# Fitting a minibinder to a DUF3168 domain-containing protein

The site on this DUF3168 domain-containing protein posed a problem of mixed chemistry. Its strands and loops set aromatic and aliphatic side chains among arginines, histidines and aspartates, so a binder had to cover greasy surface without leaving polar groups short of partners.

Target sequence: MAVGLQKLVRRALLSRLKADAALTALVPAASINPPGAPAWPFIVLRAPVTQRLKAACVNGGQGSWDVHAFAGPRLSGGAVVETAEDHAGSIGAAIETALADNWLALPAGSRARIRLSDIRLLTDGDPDHYHWFCQCNWRVLSA

Starting binder, 65 residues: MKTYDDLSPRQKRRLRELLREYEGLNSAETFVQIEKSLGLTIPEAAVAAAQYENKHFGDDDDDDQ

This is the structural model for those sequences.
């Protein structure tokens, strides 16, 4: 059961991110979890270890989706107008805002409560790249 | 940049093994292990892992297409 909820939450997260005007102004919707080689900047989701919440006391589940954003320097007219660090940070802030509503609508009237944690801004060993990361924890409490 | 579909069958098997072996690590740290083992950059590791999981989560429960 938790595998099915993991997939539904993934779809809801992607839909929320792709629909957010401020975020998609920074990372076009086509570059959010792209099916092929991404243009930069881009966002991908990754499933970490799925938490095995049994429905022992509630009908539902819990887990997480990791959100990763990658950016290089932002250029305008060939000049750096934003460092890779500031660019990735701005994208990360837009993700936090897009996911600030703690509820994701799911099919059949269900919803997931979400909380972001473990927010990091990392280098990848290439000084021209920055990597923003957070863990999006989700919990579904069904009737 | 390389994607999951650009990997050889051996590289795909190795990626799958690494994702299972490092289950429980922070996913950014898992990408470091993929970089070390497969020679992918961190962004490439992230894309490859996500695309592997898209096939797993996207296709297995939605076989009505």
């Amino acid at each position: 059961m938790a595998v099915g909820l993991q997939k539904l939450v993934r779809r809801a997260l992607l839909s929320r991110l792709k629909a957010d005007a401020a975020l998609t102004a920074l990372v076009p919707a086509a570059s959010i979890n792209p099916p092929g080689a991404p243009a930069w900047p881009f966002i991908v989701l990754r499933a970490p270890v799925t938490q095995r919440l049994k429905a022992a006391c509630v009908n539902g589940g819990q887990g997480s989706w990791d959100v990763h954003a990658f950016a290089g320097p932002r250029l305008s007219g060939g000049a750096v107008v934003e460092t890779a660090e500031d660019h990735a940070g701005s994208i990360g802030a837009a993700i936090e805002t897009a996911l600030a509503d703690n509820w994701l609508a799911l099919p059949a009237g269900s919803r997931a409560r979400i909380r972001l944690s473990d927010i990091r801004l990392l280098t990848d060993g290439d000084p021209d790249h920055y990597h923003w990361f957070c863990q999006c924890n989700w919990r579904v409490l069904s009737a | 940049m390389k994607t999951y579909d650009d990997l050889s069958p051996r590289q795909k098997r190795r990626l799958r093994e690494l994702l299972r072996e490092y289950e429980g690590l922070n996913s950014a740290e898992t990408f470091v292990q993929i970089e070390k083992s497969l020679g992918l950059t961190i962004p490439e590791a992230a894309v490859a892992a996500a695309q592997y999981e898209n096939k797993h989560f996207g296709d297995d429960d939605d076989d009505d297409q």

All structures and binding outcomes here were estimated by computation, and none was measured. A script chose the mutations, making each design from the current lead, which at first was the starting binder.

In the starting model, Ser27 and Phe31 of the binder's second helix faced target Arg46 and His68, with Ser27 also reaching Asp66. The third helix ran from target Trp40 and Phe70 across Val44 to Trp65.

## The polar patch around target Asp66 and His68

With asparagine in place of Ser27 and leucine in place of Pro43, the complex was predicted to be far looser than with the current lead. Ser27 had hydrogen-bonded to target Asp66 and His68, and Pro43 had rested against target Trp40 and Phe70. The new design could not be placed reliably, so its contacts offered no explanation.

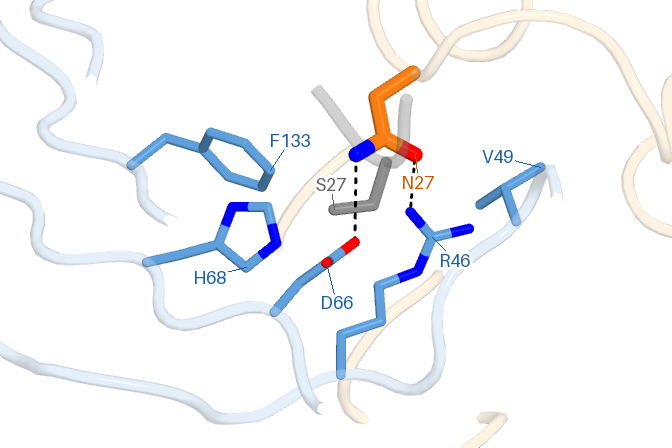
Asparagine in place of Ser27 near target Arg46, Asp66 and His68, with the old side chain gray, the new one orange and target residues blue. Only one of the repeated predictions is pictured each time, with dashes for its possible hydrogen bonds; a bond that most other predictions lack is treated as absent in the text.

The variant with threonine in place of Ser27 and tyrosine in place of Phe31 was expected to bind about as well as the current lead. The binder shifted, and Thr27 gave up the serine's hydrogen bonds, only grazing target Phe133. Tyr31 stayed against target His68 and His131 while adding hydrogen bonds to Arg46 and His68, which may have compensated. The lead stayed unchanged.

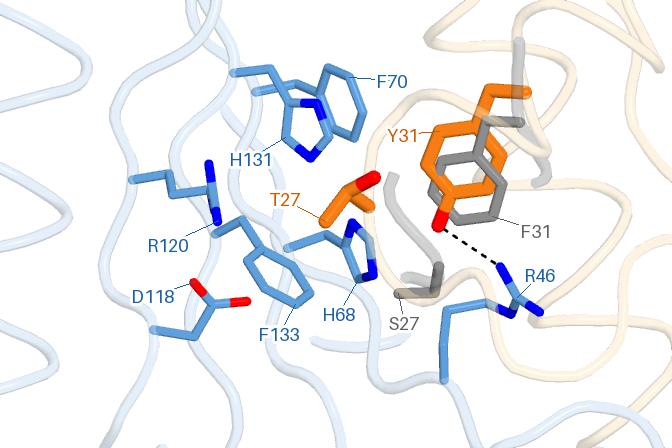
Threonine in place of Ser27 and tyrosine in place of Phe31, with target Arg46, His68, His131 and Phe133.

## Target Val44, Phe70 and their neighbors

Relative to the current lead, arginine in place of Glu23 and glutamate in place of Ala50 weakened the predicted interaction. Position 23 remained at the margin. Glu50 kept the alanine's contact with target Val44, adding a salt bridge to Arg10 and a hydrogen bond to Asn33, but binder Asn54 lost its own bond to Asn33. The longer side chain may have displaced an existing partner.

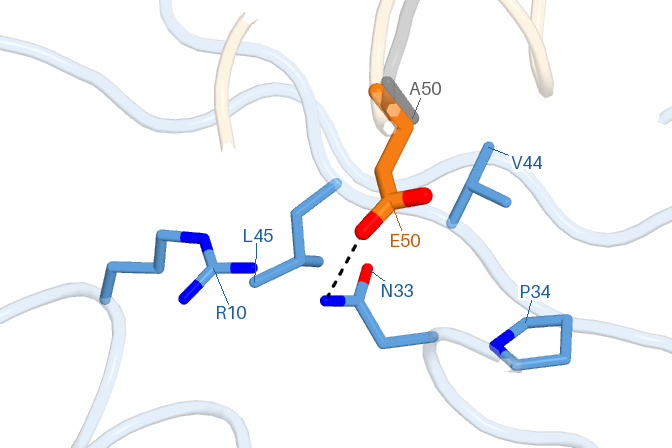
Glutamate in place of Ala50, with target Arg10, Asn33 and Val44.

The complex bearing histidine in place of Ser27 and methionine in place of Ala46 was modelled as looser than with the current lead. His27 traded the serine's hydrogen bonds for contact with target Phe133, while Met46 spread beyond target Phe70 to Arg46 and His68. The binder moved and its Phe31 left target His68, suggesting too little room for the added bulk.

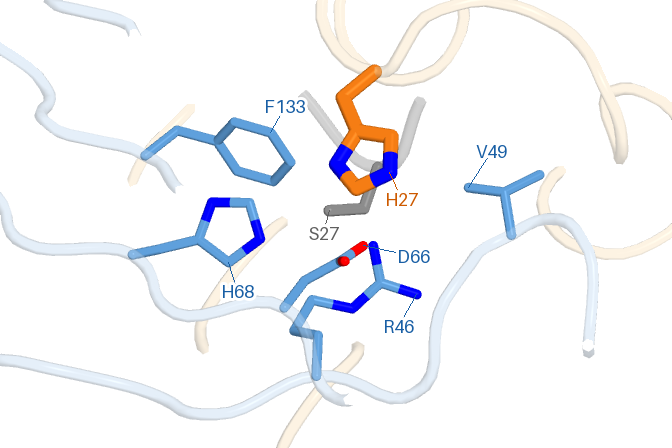
Histidine in place of Ser27, with target Arg46, Asp66, His68 and Phe133.

The variant with leucine in place of Glu23 and glutamate in place of Ile42 was expected to bind less tightly than the current lead. Leu23 made firmer contact with target Val49. Ile42, however, had lain against target Phe70 and Asp124, and Glu42 left the ring while bringing a negative charge close to the aspartate. Repulsion was a plausible cost.

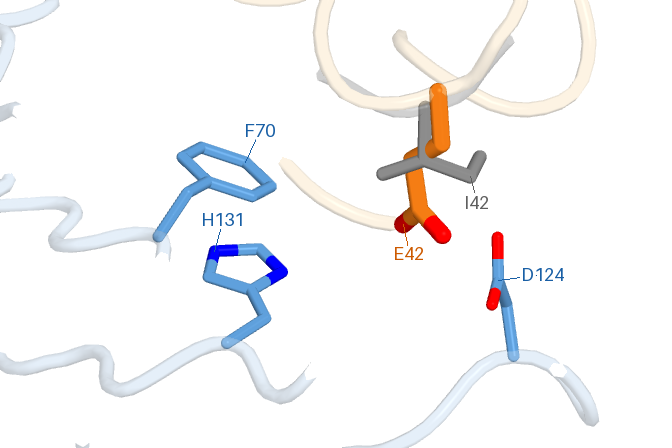
Glutamate in place of Ile42, with target Phe70 and Asp124.

## Along target Arg46, from Trp65 to Trp40

Relative to the current lead, serine in place of Gly24 and phenylalanine in place of Glu53 left predicted binding about the same. Ser24 found no lasting partner. Phe53 exchanged a salt bridge with target Arg46 and a hydrogen bond to the Ala47 backbone for nonpolar contact with Ala47 and Trp65, while binder Phe57 lost touch with Trp65. The salt bridge appeared replaceable, but the design was not kept.

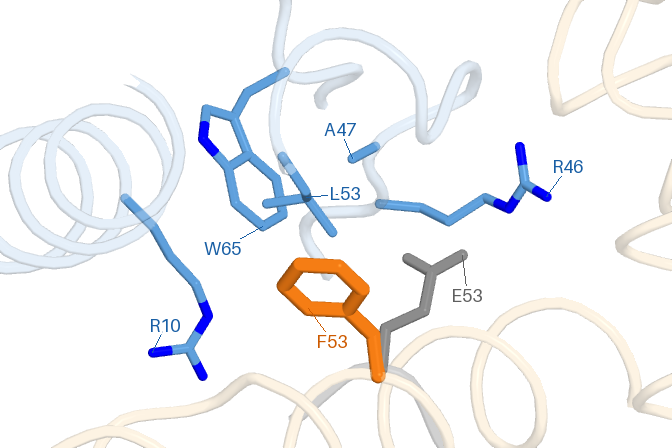
Phenylalanine in place of Glu53, with target Arg46, Ala47 and Trp65.

With valine in place of Leu19 and glutamate in place of Ala46, the computed complex was looser than with the current lead. Position 19 only brushed the target in either form. Glu46 still touched target Phe70 and gained a salt bridge to Arg46, but the binder shifted and its Ser27 lost the hydrogen bond to target Asp66. The new charge pair may not have repaid that disturbance.

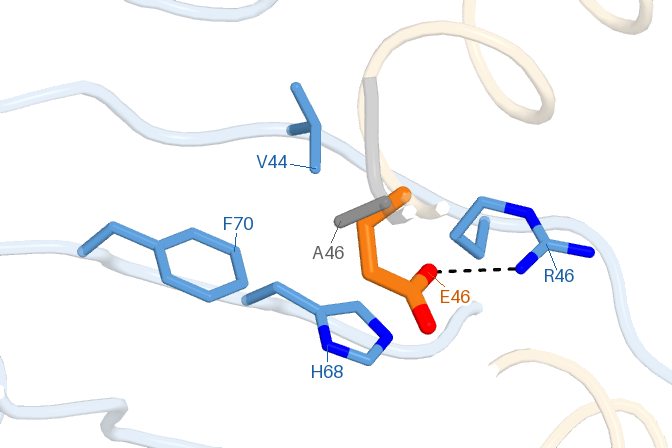
Glutamate in place of Ala46, with target Arg46, His68 and Phe70.

The variant with tyrosine in place of Pro43 and leucine in place of Glu53 was predicted to bind less tightly than the current lead. Tyr43 retained target Trp40 and Phe70, reached His129 and hydrogen-bonded to Asp126, although binder Ile42 came off Phe70. Leu53 touched target Arg46 but lost the salt bridge and the bond to the Ala47 backbone. Either mutation could have been responsible.

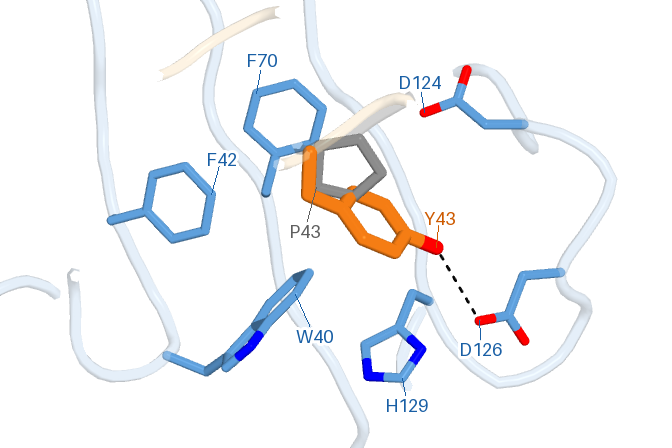
Tyrosine in place of Pro43, with target Trp40, Phe70, Asp126 and His129.

Relative to the current lead, valine in place of Ala50 and leucine in place of Phe57 made the modelled interaction neither stronger nor weaker. Val50 touched target Arg46 as well as Val44. Leu57 gave up the ring's contacts with target Gln6 and Trp65, while its backbone hydrogen-bonded to Lys7. Gains and losses may have cancelled, and neither mutation was retained.

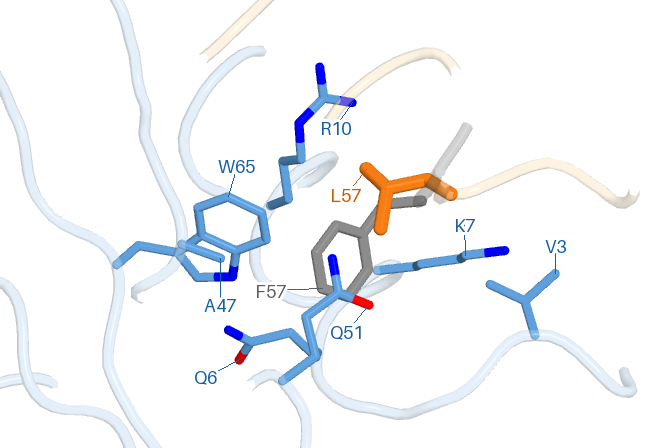
Leucine in place of Phe57, with target Gln6, Lys7 and Trp65.

## Target Leu122, Phe133 and the nearby histidines

The complex bearing isoleucine in place of Ala28 and serine in place of Ala50 was predicted to be tighter than with the current lead. Where Ala28 had scarcely reached the target, Ile28 lay against Arg120, Leu122 and Phe133, presumably burying more nonpolar surface. Ser50 stayed on target Val44 and added hydrogen bonds to Asn33 and the Leu45 backbone. Both changes suited their surroundings, though their contributions were not separated. This design became the current lead.

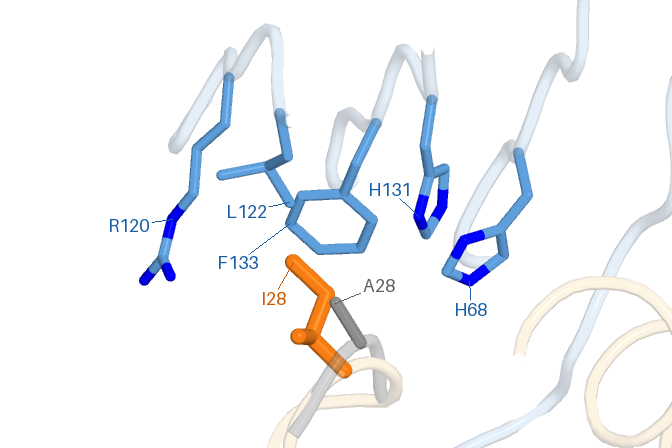
Isoleucine in place of Ala28, with target Arg120, Leu122 and Phe133.

The variant with asparagine in place of Ser27 and aspartate in place of Thr30 was expected to bind less tightly than this new lead. Asn27 made only glancing contact, without the serine's hydrogen bonds to target Asp66 and His68, and Asp30 lost the threonine's contact with target Arg46. Neither supplied a replacement interaction, which probably explained the decline.

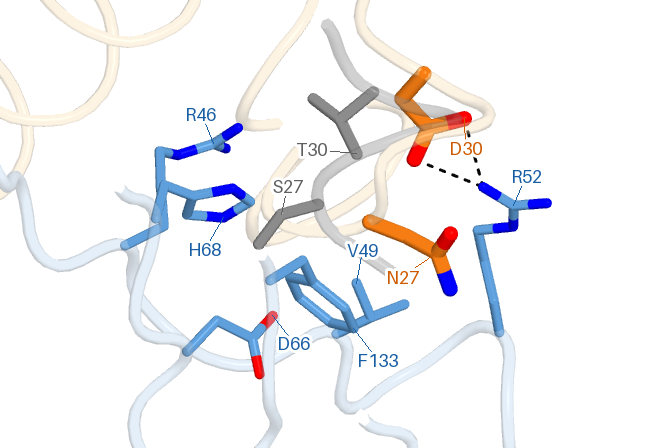
Asparagine in place of Ser27 and aspartate in place of Thr30, with target Arg46, Asp66 and His68.

Relative to the current lead, valine in place of Ile28 and glutamate in place of Pro43 weakened predicted binding. The shorter Val28 kept target Leu122 and Phe133 but no longer reached Arg120. Glu43 stayed on target Trp40 and Phe70 and hydrogen-bonded to His129, yet sat close to Asp124. As at position 42, neighboring negative charges may have been costly.

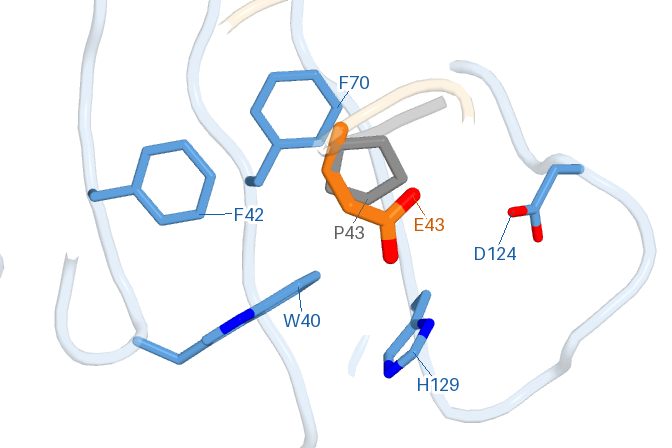
Glutamate in place of Pro43, with target Trp40, Phe70, Asp124 and His129.

## The interface rim and the backbone of target Ala47

With alanine in place of Leu25 and isoleucine in place of His56, the complex was computed to be tighter than with the current lead. Leu25 had only skimmed target Pro48, and Ala25, His56 and Ile56 showed no persistent target contact. The contacts did not explain the gain. Both mutations were carried forward in the new lead.

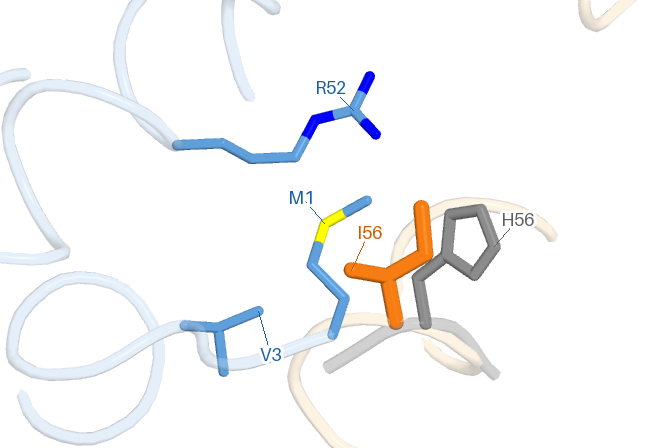
Isoleucine in place of His56, with target Met1, Val3 and Arg52.

The variant with isoleucine in place of Lys2 and aspartate in place of Glu53 was expected to bind about as well as the current lead. Position 2 had no stable target partner either way. Asp53 reproduced the salt bridge to target Arg46 and the hydrogen bond to the Ala47 backbone, so the shorter acid seemed equivalent. The lead stood.

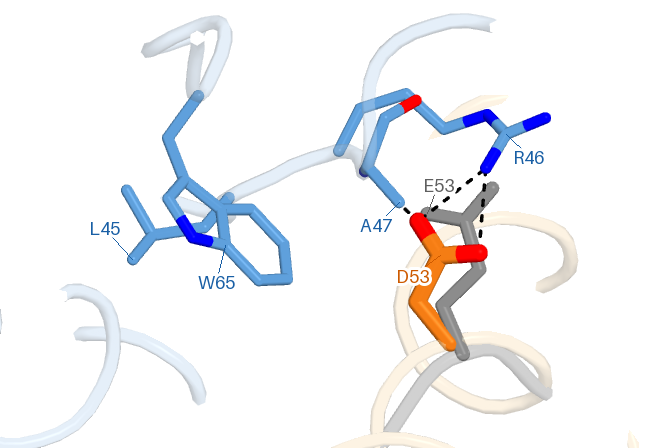
Aspartate in place of Glu53, with target Arg46 and Ala47.

Relative to the current lead, lysine in place of Glu35 and serine in place of Glu53 strengthened the predicted interaction. Ser53 lost the salt bridge but kept the hydrogen bond to the target Ala47 backbone and touched Trp65. Target Arg46 now hydrogen-bonded to binder Ser27, and target Thr50 to binder Glu23. Lys35 came just within reach of target Asp124, where Glu35 had made no lasting contact, so the charge reversal may also have helped. This design became the current lead.

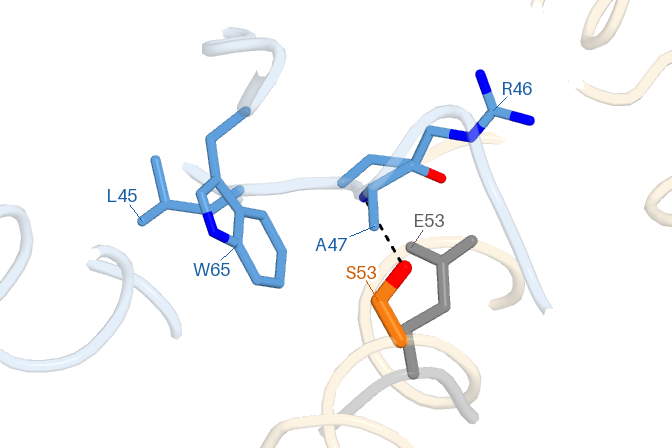
Serine in place of Glu53, with target Arg46, Ala47 and Trp65.

## Target strands beneath the second and third helices

The complex bearing proline in place of Ser50 and glutamate in place of Asp59 was predicted to be far looser than with the current lead. Pro50 lost the serine's contacts with target Asn33, Val44 and Leu45, and the binder moved. Glu59 formed its salt bridge with target Lys7 instead of Arg11. Proline lacks both a hydroxyl and a backbone NH, so lost hydrogen bonds and a distorted helix were likely causes.

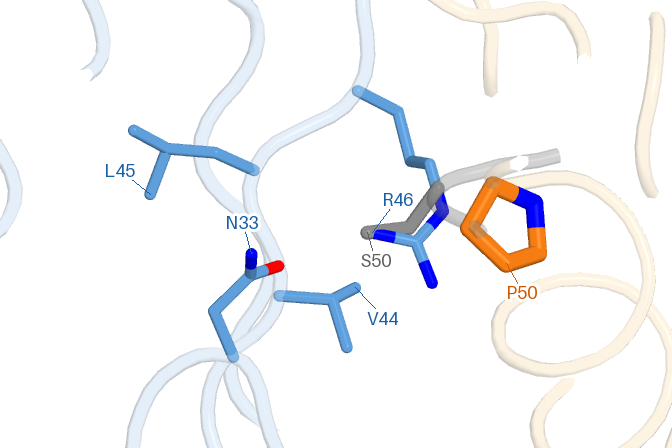
Proline in place of Ser50, with target Asn33, Val44, Leu45 and Arg46.

The variant with valine in place of Ala46 and glycine in place of Ser53 was expected to bind far less tightly than the current lead. Val46 touched target His68 as well as Phe70, while binder Ser27 lost its hydrogen bonds to target Arg46 and His68. Gly53 lost the serine's hold on target Arg46, Ala47 and Trp65. Crowding at position 46 and a more flexible helix could both have contributed.

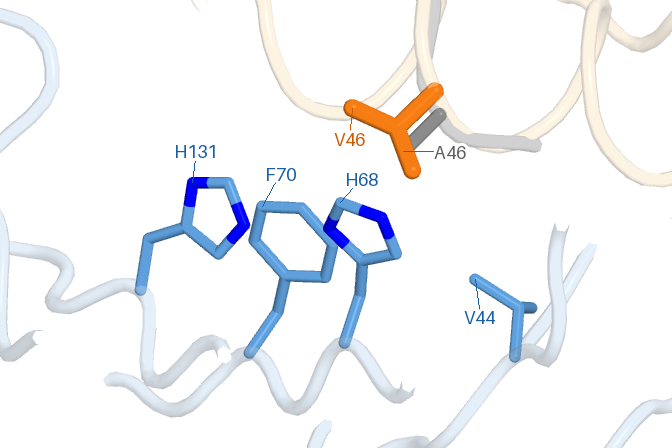
Valine in place of Ala46, with target Val44, His68 and Phe70.

Relative to the current lead, aspartate in place of Ser27 and alanine in place of Phe31 weakened the modelled interaction. Asp27 formed a salt bridge with target Arg46 and kept a hydrogen bond to His68, but brought like charge beside Asp66. Ala31 lost the ring's contacts with target Arg46 and His68. Repulsion and lost packing probably outweighed the salt bridge.

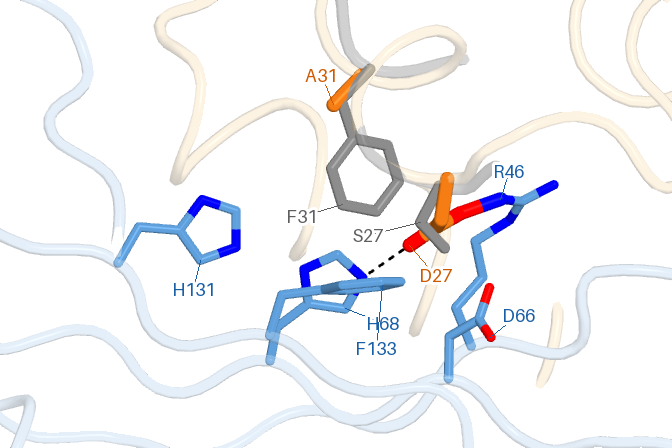
Aspartate in place of Ser27 and alanine in place of Phe31, with target Arg46, Asp66 and His68.

## Target Trp65 and the loop around Val49

With tyrosine in place of Arg20 and valine in place of Phe57, the complex was predicted to be far looser than with the current lead. Position 20 moved from target Gln51 to Val49 and Thr50, and binder Gly24 lost its backbone hydrogen bond to target Pro48. Val57 kept target Gln6 and Trp65 and touched Lys7, but lost Val3, Ala47 and Val49. Since leucine had been tolerated in an earlier lead, the missing ring alone might not have explained the drop.

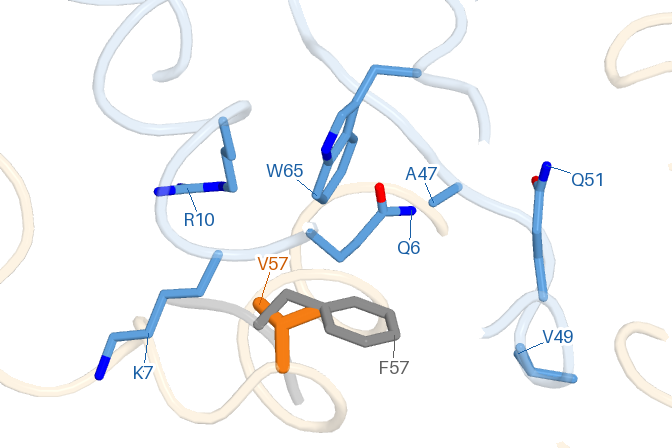
Valine in place of Phe57, with target Gln6, Lys7, Ala47, Val49 and Trp65.

## The assembled interface

The best design was the lead carrying Ala25, Ile28, Lys35, Ser50, Ser53 and Ile56. It was predicted to bind far more tightly than the starting binder, with a confidently modelled interface.

Final binder: MKTYDDLSPRQKRRLRELLREYEGANSIETFVQIKKSLGLTIPEAAVAASQYSNKIFGDDDDDDQ

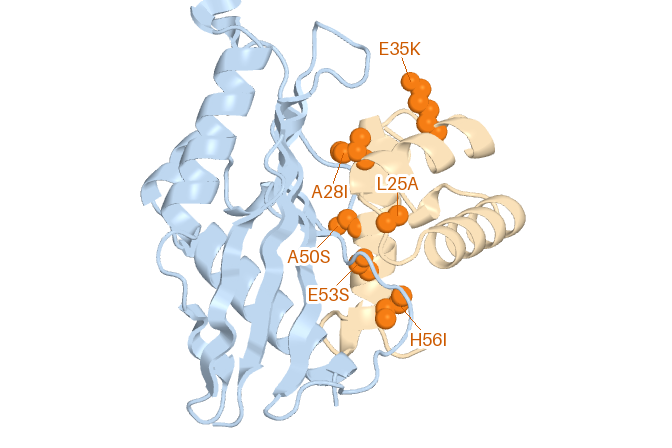
The whole final complex, with the target pale blue, the binder pale orange and side chains that differ from the start shown as orange spheres.

Because mutations came in pairs, individual preferences remained inferences. The predictions favored small hydroxyl side chains at the polar positions: Ser27 against target Arg46, Asp66 and His68, Ser50 against target Asn33 and the Leu45 backbone, and Ser53 against the target Ala47 backbone. Position 53 did not need a salt bridge.

They also favored nonpolar cover, with Ile28 on target Leu122 and Phe133, an aromatic ring at position 31 beside target His68, and Phe57 spanning target Val3, Val49 and Trp65. Compact Pro43 and Ala46 suited target Phe70, and every design that replaced either was predicted to bind less well.

The changes to avoid, by these predictions, were acids near target Asp66 or Asp124, extra bulk at position 46, asparagine or histidine at 27, and proline at 50 or glycine at 53 within the third helix. A new salt bridge did not rescue designs that disturbed the surrounding contacts.